# A helical minibinder on a dehydrogenase surface

The surface covered by the binder was a mostly helical stretch near the C-terminal end of the target, a dehydrogenase or possibly one domain of it. Methionines and leucines lay there among polar and charged side chains, and the chain ended in a short loop. The binder was a helical miniprotein of 69 residues.

Target sequence: MSDMDILAIASLSPNEREAKMGQLFQQLMPLSESEQVAALHNLIKEMAEKANDEQYKNLCLTNLKLAAALPDEELKRFLAVRMKASGELPKNLAERDLNLMQESLGEVDAQIRDKITRNMQ

Starting binder sequence: DEDAMAFRFMYLAGFLRVLLEHSEGSEDLAEEARRIVRDFLRNGEVDDDAVRLVRRLLRRLVRARRRRR

Predicted structure:
């Protein structure tokens, strides 16, 4: 996984953040599912421990936008991996991730929200 | 593995709640969904059947929205 500081990425302008997170997506997609879970676990843990709510939601909003651009089958796998990585966190961090992801899902465009929700397994 | 199942249920139920908040014309499904989630929370038990039920409700809401457009 990249050495990029996730908190620094959260503080970029929306366009720069999207580009950087897009690079992370491209690095993530060819990995095995277990490698994807491990990488996302570490990133989400750092976000949940260190990001403020605004930084966290900025990352989540960008994450949802990029995920919605995937074909349906790749999106299903990503969502399963993302949920597993979150669920393996300590309970308080997993709860924070859940709450902020829900808020972010409510703030994205309807097309993104529909694409994400129909591919949740 | 009850903890993992409970987390998956809460994750899916949360997404369902958000979708319901942004879905007009699906009130009968929304009431059914709210009742089901409330019953599971009140009973304190989540299993594979609960997860499958929430997933089915999500798919029904998405389909209903698409047919009404």
């Amino acid at each position: 996984m990249s050495d990029m500081d996730i908190l620094a990425i959260a503080s970029l302008s929306p366009n720069e953040r999207e580009a950087k997170m897009g690079q992370l997506f491209q690095q993530l997609m060819p990995l095995s599912e277990s490698e994807q879970v491990a990488a996302l676990h570490n990133l989400i843990k750092e976000m949940a421990e260190k990001a403020n709510d605004e930084q966290y939601k900025n990352l989540c909003l960008t994450n949802l936008k990029l995920a919605a651009a995937l074909p349906d089958e790749e999106l299903k796998r990503f969502l399963a991996v993302r949920m597993k990585a979150s669920g393996e966190l300590p309970k308080n961090l997993a709860e924070r991730d859940l709450n902020l992801m829900q808020e972010s899902l409510g703030e994205v465009d309807a097309q993104i929200r529909d694409k994400i929700t129909r591919n949740m397994q | 593995d009850e903890d993992a199942m409970a987390f998956r249920f809460m994750y899916l139920a949360g997404f369902l709640r958000v979708l319901l908040e942004h879905s007009e014309g699906s009130e009968d499904l929304a009431e059914e969904a709210r009742r089901i989630v409330r019953d599971f929370l009140r009973n304190g038990e989540v299993d594979d059947d609960a997860v499958r039920l929430v997933r089915r409700l999500l798919r029904r809401l998405v389909r209903a929205r698409r047919r009404r457009r």

All structures and effects described here came from computational prediction, and none was confirmed by experiment. A script chose the substitutions, and each variant was built on and compared with the baseline, the best design up to that point. The starting binder could not be placed reliably on the target.

## Along binder helix 1

The first variant carried H22V, replacing a polar ring in helix 1 with a small, branched hydrophobic group. With the starting position uncertain, binder H22 had no known partner. The substitution was predicted to destabilize the complex and was discarded. The variant had no dependable pose either, so contacts offered no explanation.

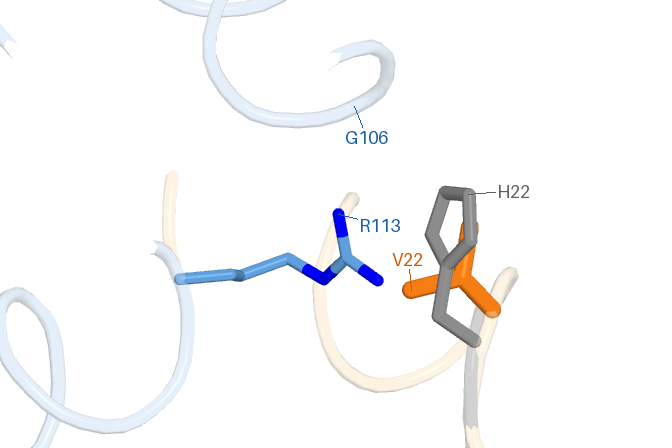
Binder substitution H22V with target G106 and R113, showing the old side chain in gray, the new one in orange and the target residues in blue. Here and below, any dashes link polar atoms that lie close in one sampled model; the text counts only contacts that most of the models share.

F7Y and G14F came next, adding a hydroxyl to one ring and placing another ring where there had been no side chain. Neither original residue had contacts that could be trusted. Together they were predicted to destabilize the complex, and the starting design remained the baseline. The binder's position was still unresolved, and the effects of the two substitutions could not be separated.

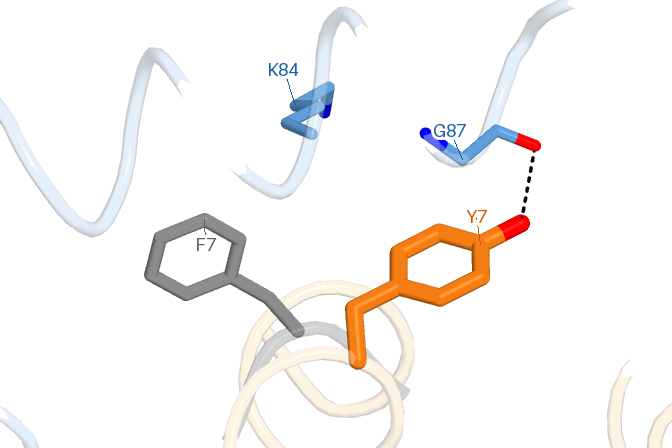
Binder substitution F7Y with target K84 and G87, with the old binder superimposed on the new pose.

R8K and R17K exchanged two helix 1 arginines, also without assignable partners, for lysines. Predicted stability was essentially unchanged, and the pair was not kept. Both substitutions preserved positive charge, but with no settled pose the result said little about what either position needed.

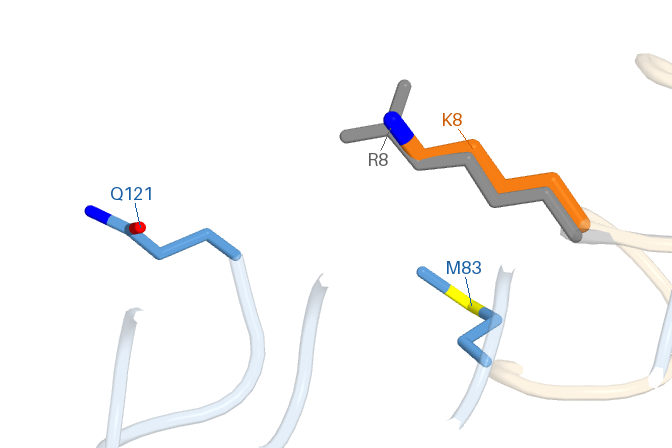
Binder substitution R8K with target M83 and Q121.

M10R put a long, positively charged side chain in place of a methionine whose contacts were likewise unknown. It was predicted to stabilize the complex and became the new baseline. The binder now took up a defined position, with its R10 forming a salt bridge to target E95 and resting against target L98. Arginine probably suited this spot because its hydrocarbon stem could cover the leucine while its tip reached the acid, a pairing that may have fixed the register of the helix.

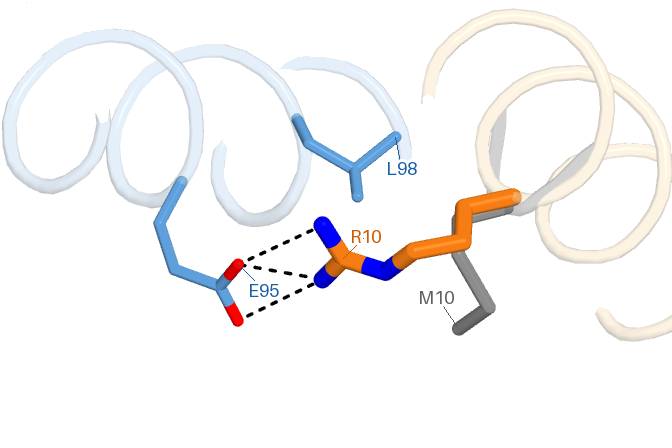
Binder substitution M10R with target E95 and L98.

## The contact faces of helices 1 and 3

The next variant combined F7K in helix 1 with L58F in helix 3. Binder F7 had lain against target S86, G87 and A94, while binder L58 only grazed target T117 and M120. The model predicted that the pair would destabilize the complex, so neither was retained. The pose became uncertain again. A flexible, charged lysine may have covered the small target residues less well than a flat ring, or phenylalanine may have fitted poorly at 58; the variant could not distinguish these causes.

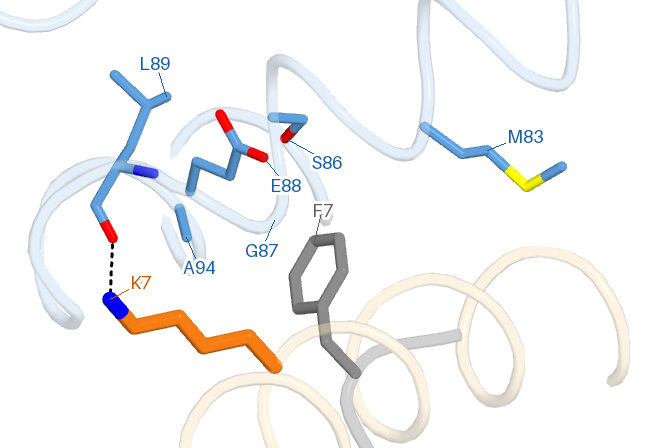
Binder substitution F7K with target M83, S86, G87, E88, L89 and A94.

R10V and H22L made two helix 1 positions hydrophobic. Binder R10 had paired with target E95 and touched L98, and binder H22 had donated a hydrogen bond to the backbone of target G106 while contacting G106 and R113. This variant was predicted to destabilize the complex severely and was dropped. No reliable placement survived. Valine could not form the salt bridge, nor leucine the side-chain hydrogen bond, so lost polar anchoring was a plausible cause, although the share of each was unknown.

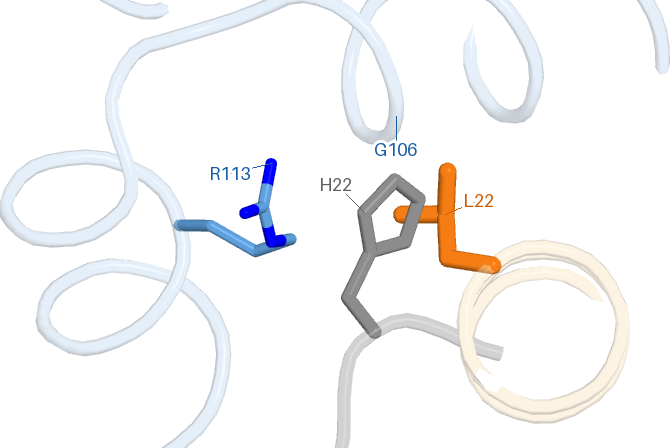
Binder substitution H22L with target G106 and R113.

D3E lengthened an acidic side chain near the binder's N-terminus, where D3 had made no persistent contact with the target. The predicted stability of the complex hardly moved, and the baseline stayed as it was. Binder E3 just brushed target K91. Despite the opposite charges, this encounter at the edge of the interface was probably too loose to matter.

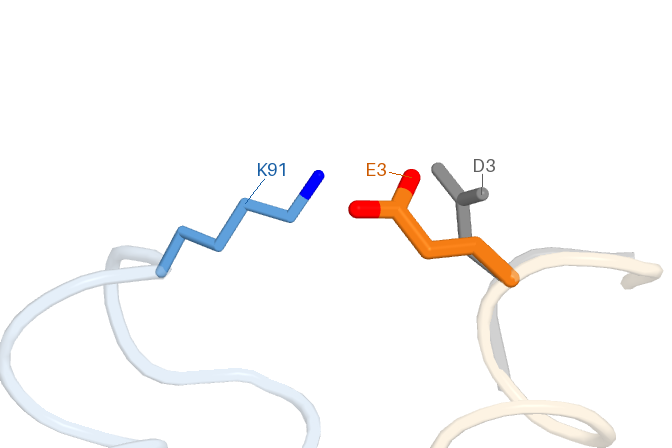
Binder substitution D3E with target K91.

Y11F and R17E removed a hydroxyl and reversed a charge. Binder Y11 had sat against target M83, L98 and M120, and binder R17 had hydrogen-bonded to target Q102. The combination was predicted to destabilize the complex and was set aside. Its pose could not be resolved. The new glutamate may have been unwelcome on a surface that included the acidic E95 and D97, but a role for the tyrosine hydroxyl could not be excluded.

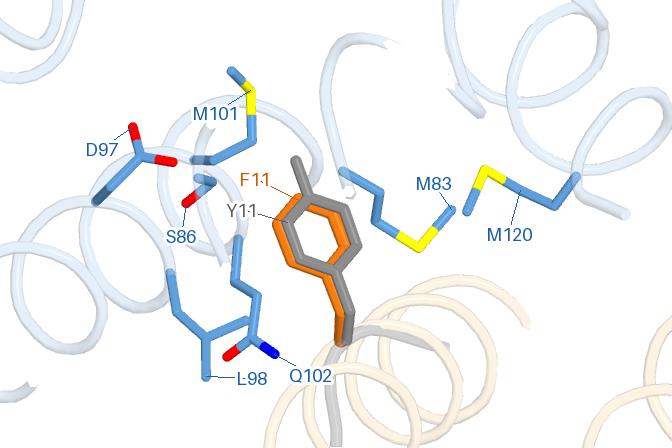
Binder substitution Y11F with target M83, S86, D97, L98, M101, Q102 and M120.

F15M was paired with V62N. Binder F15 had nestled among target L105, I116 and M120, while binder V62, in helix 3, had leaned on target D114 and R118. The pair had no appreciable predicted effect on stability and was not adopted. Binder M15 kept L105 and M120 but exchanged I116 for T117. Binder N62 hydrogen-bonded to T117 and still touched R118, and binder L19 gained contact with target R113 and T117. The new interactions may have roughly compensated for the lost ones.

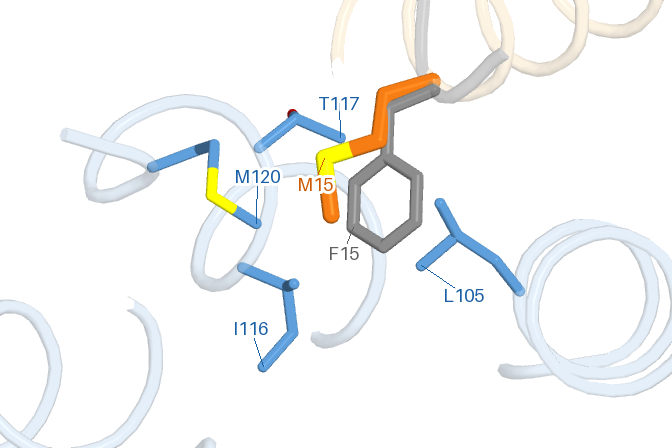
Binder substitution F15M with target L105, I116, T117 and M120.

F7Y then returned, this time with G14A. Binder F7 had covered target S86, G87 and A94, and binder G14 had scarcely reached target Q102. These substitutions were predicted to stabilize the complex, and both joined R10 in the baseline. Binder Y7 retained the earlier packing, added L98, and formed hydrogen bonds to S86 and the backbone of A94. Binder A14 rested against Q102, although the hydrogen bond from binder R17 to that glutamine disappeared.

The hydroxyl may have satisfied polar groups beside the ring, while alanine may have filled a small gap and favored the helix more than glycine did. Neither could be credited alone. The earlier, unfavorable variant containing F7Y had carried phenylalanine at 14 and lacked R10, so the effect of tyrosine had to be read in context.

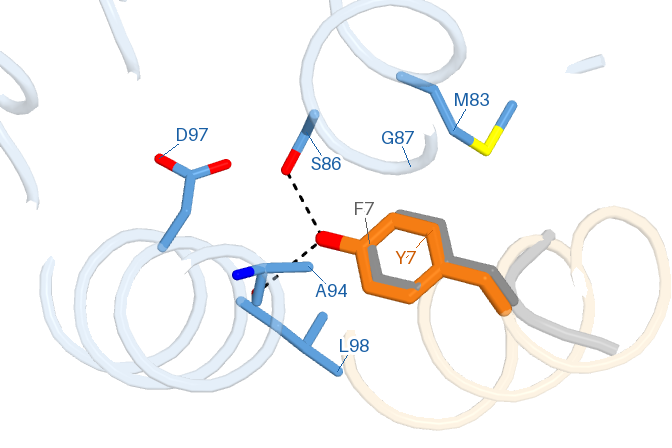
Binder substitution F7Y with target M83, S86, G87, A94, D97 and L98.

## Around the target's C-terminal residues

F15V and L58F shrank one hydrophobic side chain and enlarged another. In this baseline, binder F15 contacted target M101, L105, I116, T117 and M120, whereas binder L58 made only glancing contact with M120. A large destabilization of the complex was predicted, and the variant was rejected. The binder no longer had a well-defined position. Valine was probably too short to span the patch that phenylalanine and methionine had both reached, though F58 may also have contributed.

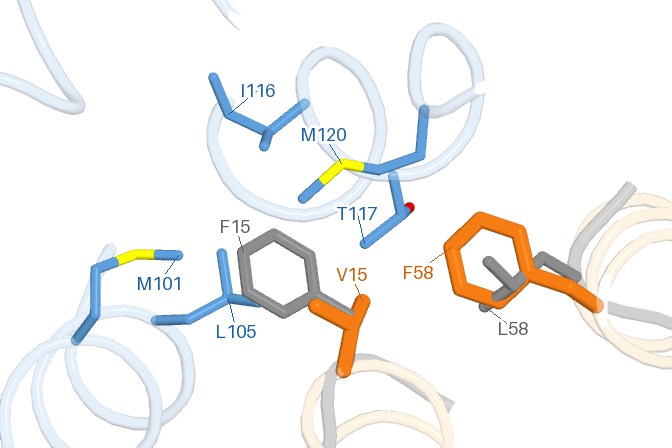
Binder substitutions F15V and L58F with target M101, L105, I116, T117 and M120.

F15Y alone added a hydroxyl to the ring lying in that same patch of M101, L105, I116, T117 and M120. This substitution was predicted to destabilize the complex strongly, and phenylalanine was retained. With no trustworthy pose, the reason could only be inferred. The hydroxyl may have crowded the site or been buried without a partner. Unlike position 7, which faced a serine and accessible backbone, position 15 had largely hydrophobic surroundings.

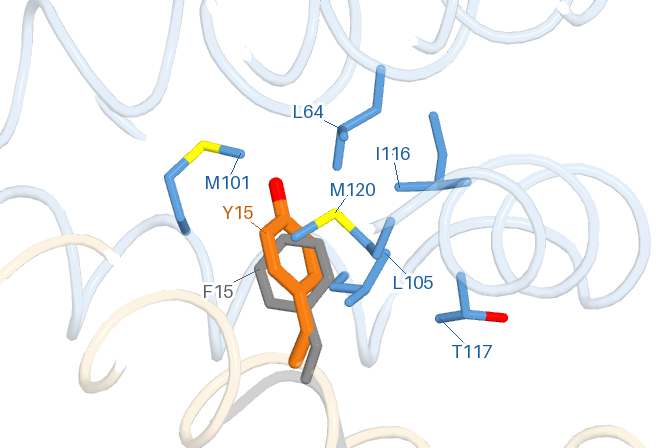
Binder substitution F15Y with target L64, M101, L105, I116, T117 and M120.

L58M replaced the branched leucine at the fringe of target M120 with a longer, unbranched side chain. It was predicted to stabilize the complex substantially and was carried into the baseline. Binder M58 packed against both T117 and M120. Elsewhere, binder R59 gained contact with target R118, and the backbone of binder A14 formed a hydrogen bond with target Q102. Methionine's reach and flexibility probably let it close a gap and seat both helices better. A rigid ring might not have done so, although L58F had only been examined alongside other substitutions.

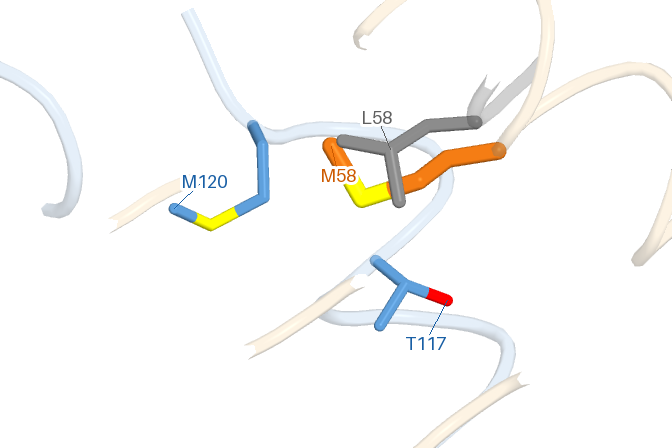
Binder substitution L58M with target T117 and M120.

V62N was then examined by itself, altering the valine that lay against target D114 and R118. The prediction was that it would destabilize the complex, so valine stayed. Binder N62 only skimmed T117 and R118, without the hydrogen bond seen in the earlier pairing. Binder R55 also lost its hydrogen bond to the backbone of target M120, and binder R59 lost contact with R118. Valine apparently helped hold helix 3 in place. The earlier neutral result had involved both M15 and L58, a setting in which asparagine could find a partner.

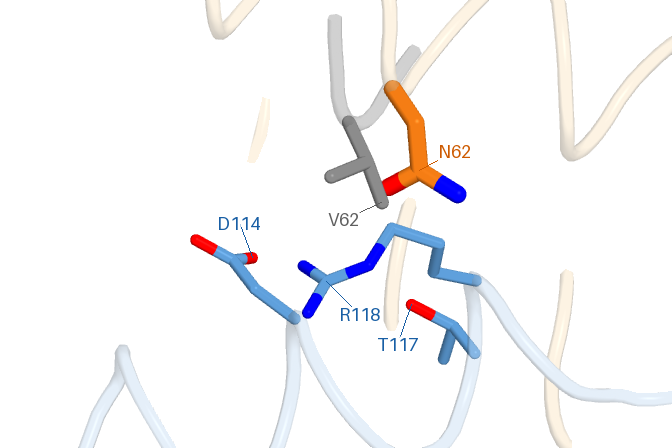
Binder substitution V62N with target D114, T117 and R118.

## Helix 1 facing target M83 and Q102

R8E reversed the charge of a binder residue that had contacted target M83 and hydrogen-bonded to the backbone of target Q121. The complex was predicted to be greatly destabilized, and the substitution was discarded. Binder E8 still touched M83, but the bond to Q121 was gone. So were the A14 backbone bond to Q102, the F15 contact with M101 and the R59 contact with R118. Glutamate could not donate the hydrogen bond and may have been repelled by the target's terminal carboxylate, loosening both helices. This was consistent with the neutral lysine variant, which had kept the positive charge, though that comparison lacked a reliable pose.

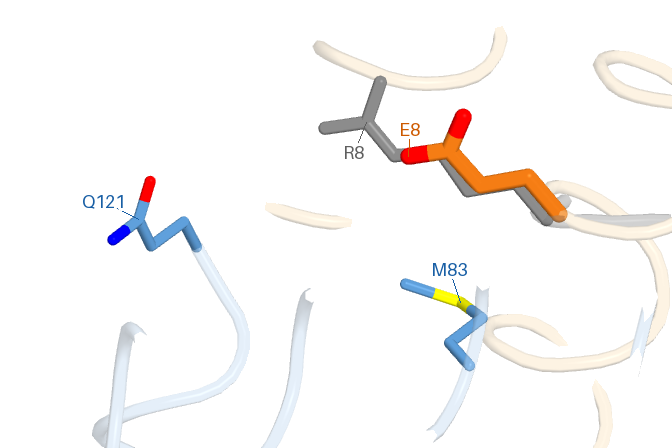
Binder substitution R8E with target M83 and Q121.

A14F introduced a large ring where binder A14 had fitted against target Q102 and hydrogen-bonded to it through the backbone. It was predicted to destabilize the complex sharply and was not kept. The binder's placement became indeterminate. Helix 1 probably approached the target too closely here to accommodate a ring, which could also account for the unfavorable variant containing G14F.

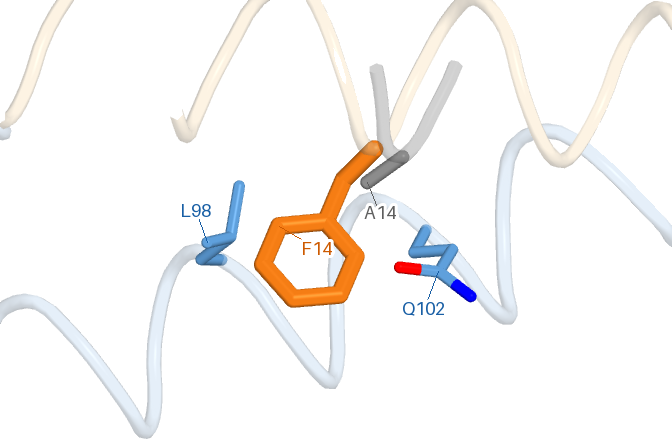
Binder substitution A14F with target L98 and Q102.

## The resulting interface

The best design overall was the baseline established by L58M, which also carried F7Y, M10R and G14A. It was predicted to form a far more stable complex than the starting binder, with a confidently modelled interface.

Final binder sequence: DEDAMAYRFRYLAAFLRVLLEHSEGSEDLAEEARRIVRDFLRNGEVDDDAVRLVRRLMRRLVRARRRRR

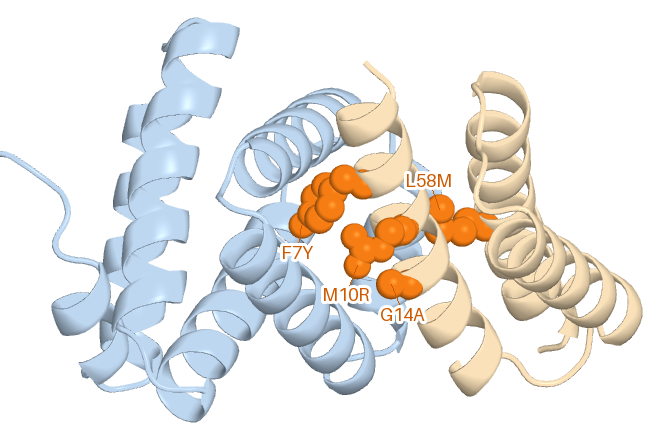
The whole final complex, with the target in pale blue, the binder in pale orange and the side chains that differ from the start as orange spheres.

The predictions favored a hydrophobic center supplied by helices 1 and 3. Binder F15 covered target M101, L105, I116 and M120, and binder Y11 and L12 lay against M83 and M120. From helix 3, a flexible methionine at 58 reached T117 and M120, while a compact valine at 62 rested on D114 and R118. Position 14 suited a small residue such as alanine against Q102, with binder V18 packing nearby.

Around that center, the predictions favored polar groups with specific partners: tyrosine at 7 for target S86 and the A94 backbone, arginine at 10 for E95, and arginine at 8 for the Q121 backbone. Binder R55 bonded to the M120 backbone, R65 paired with D114, and R59 and H22 contacted R118 and R113, respectively. Of these last four, only H22 had been varied.

The clearest features to avoid, according to the predictions, were a negative charge at 8, a bulky ring at 14 and a hydroxyl on the ring at 15. Valine at 22 and asparagine at 62 were also disfavored as single substitutions. Lysine at 7, valine at 10 or 15, phenylalanine at 11 or 58, glutamate at 17 and leucine at 22 appeared only in unfavorable pairs, so the evidence against each was less direct.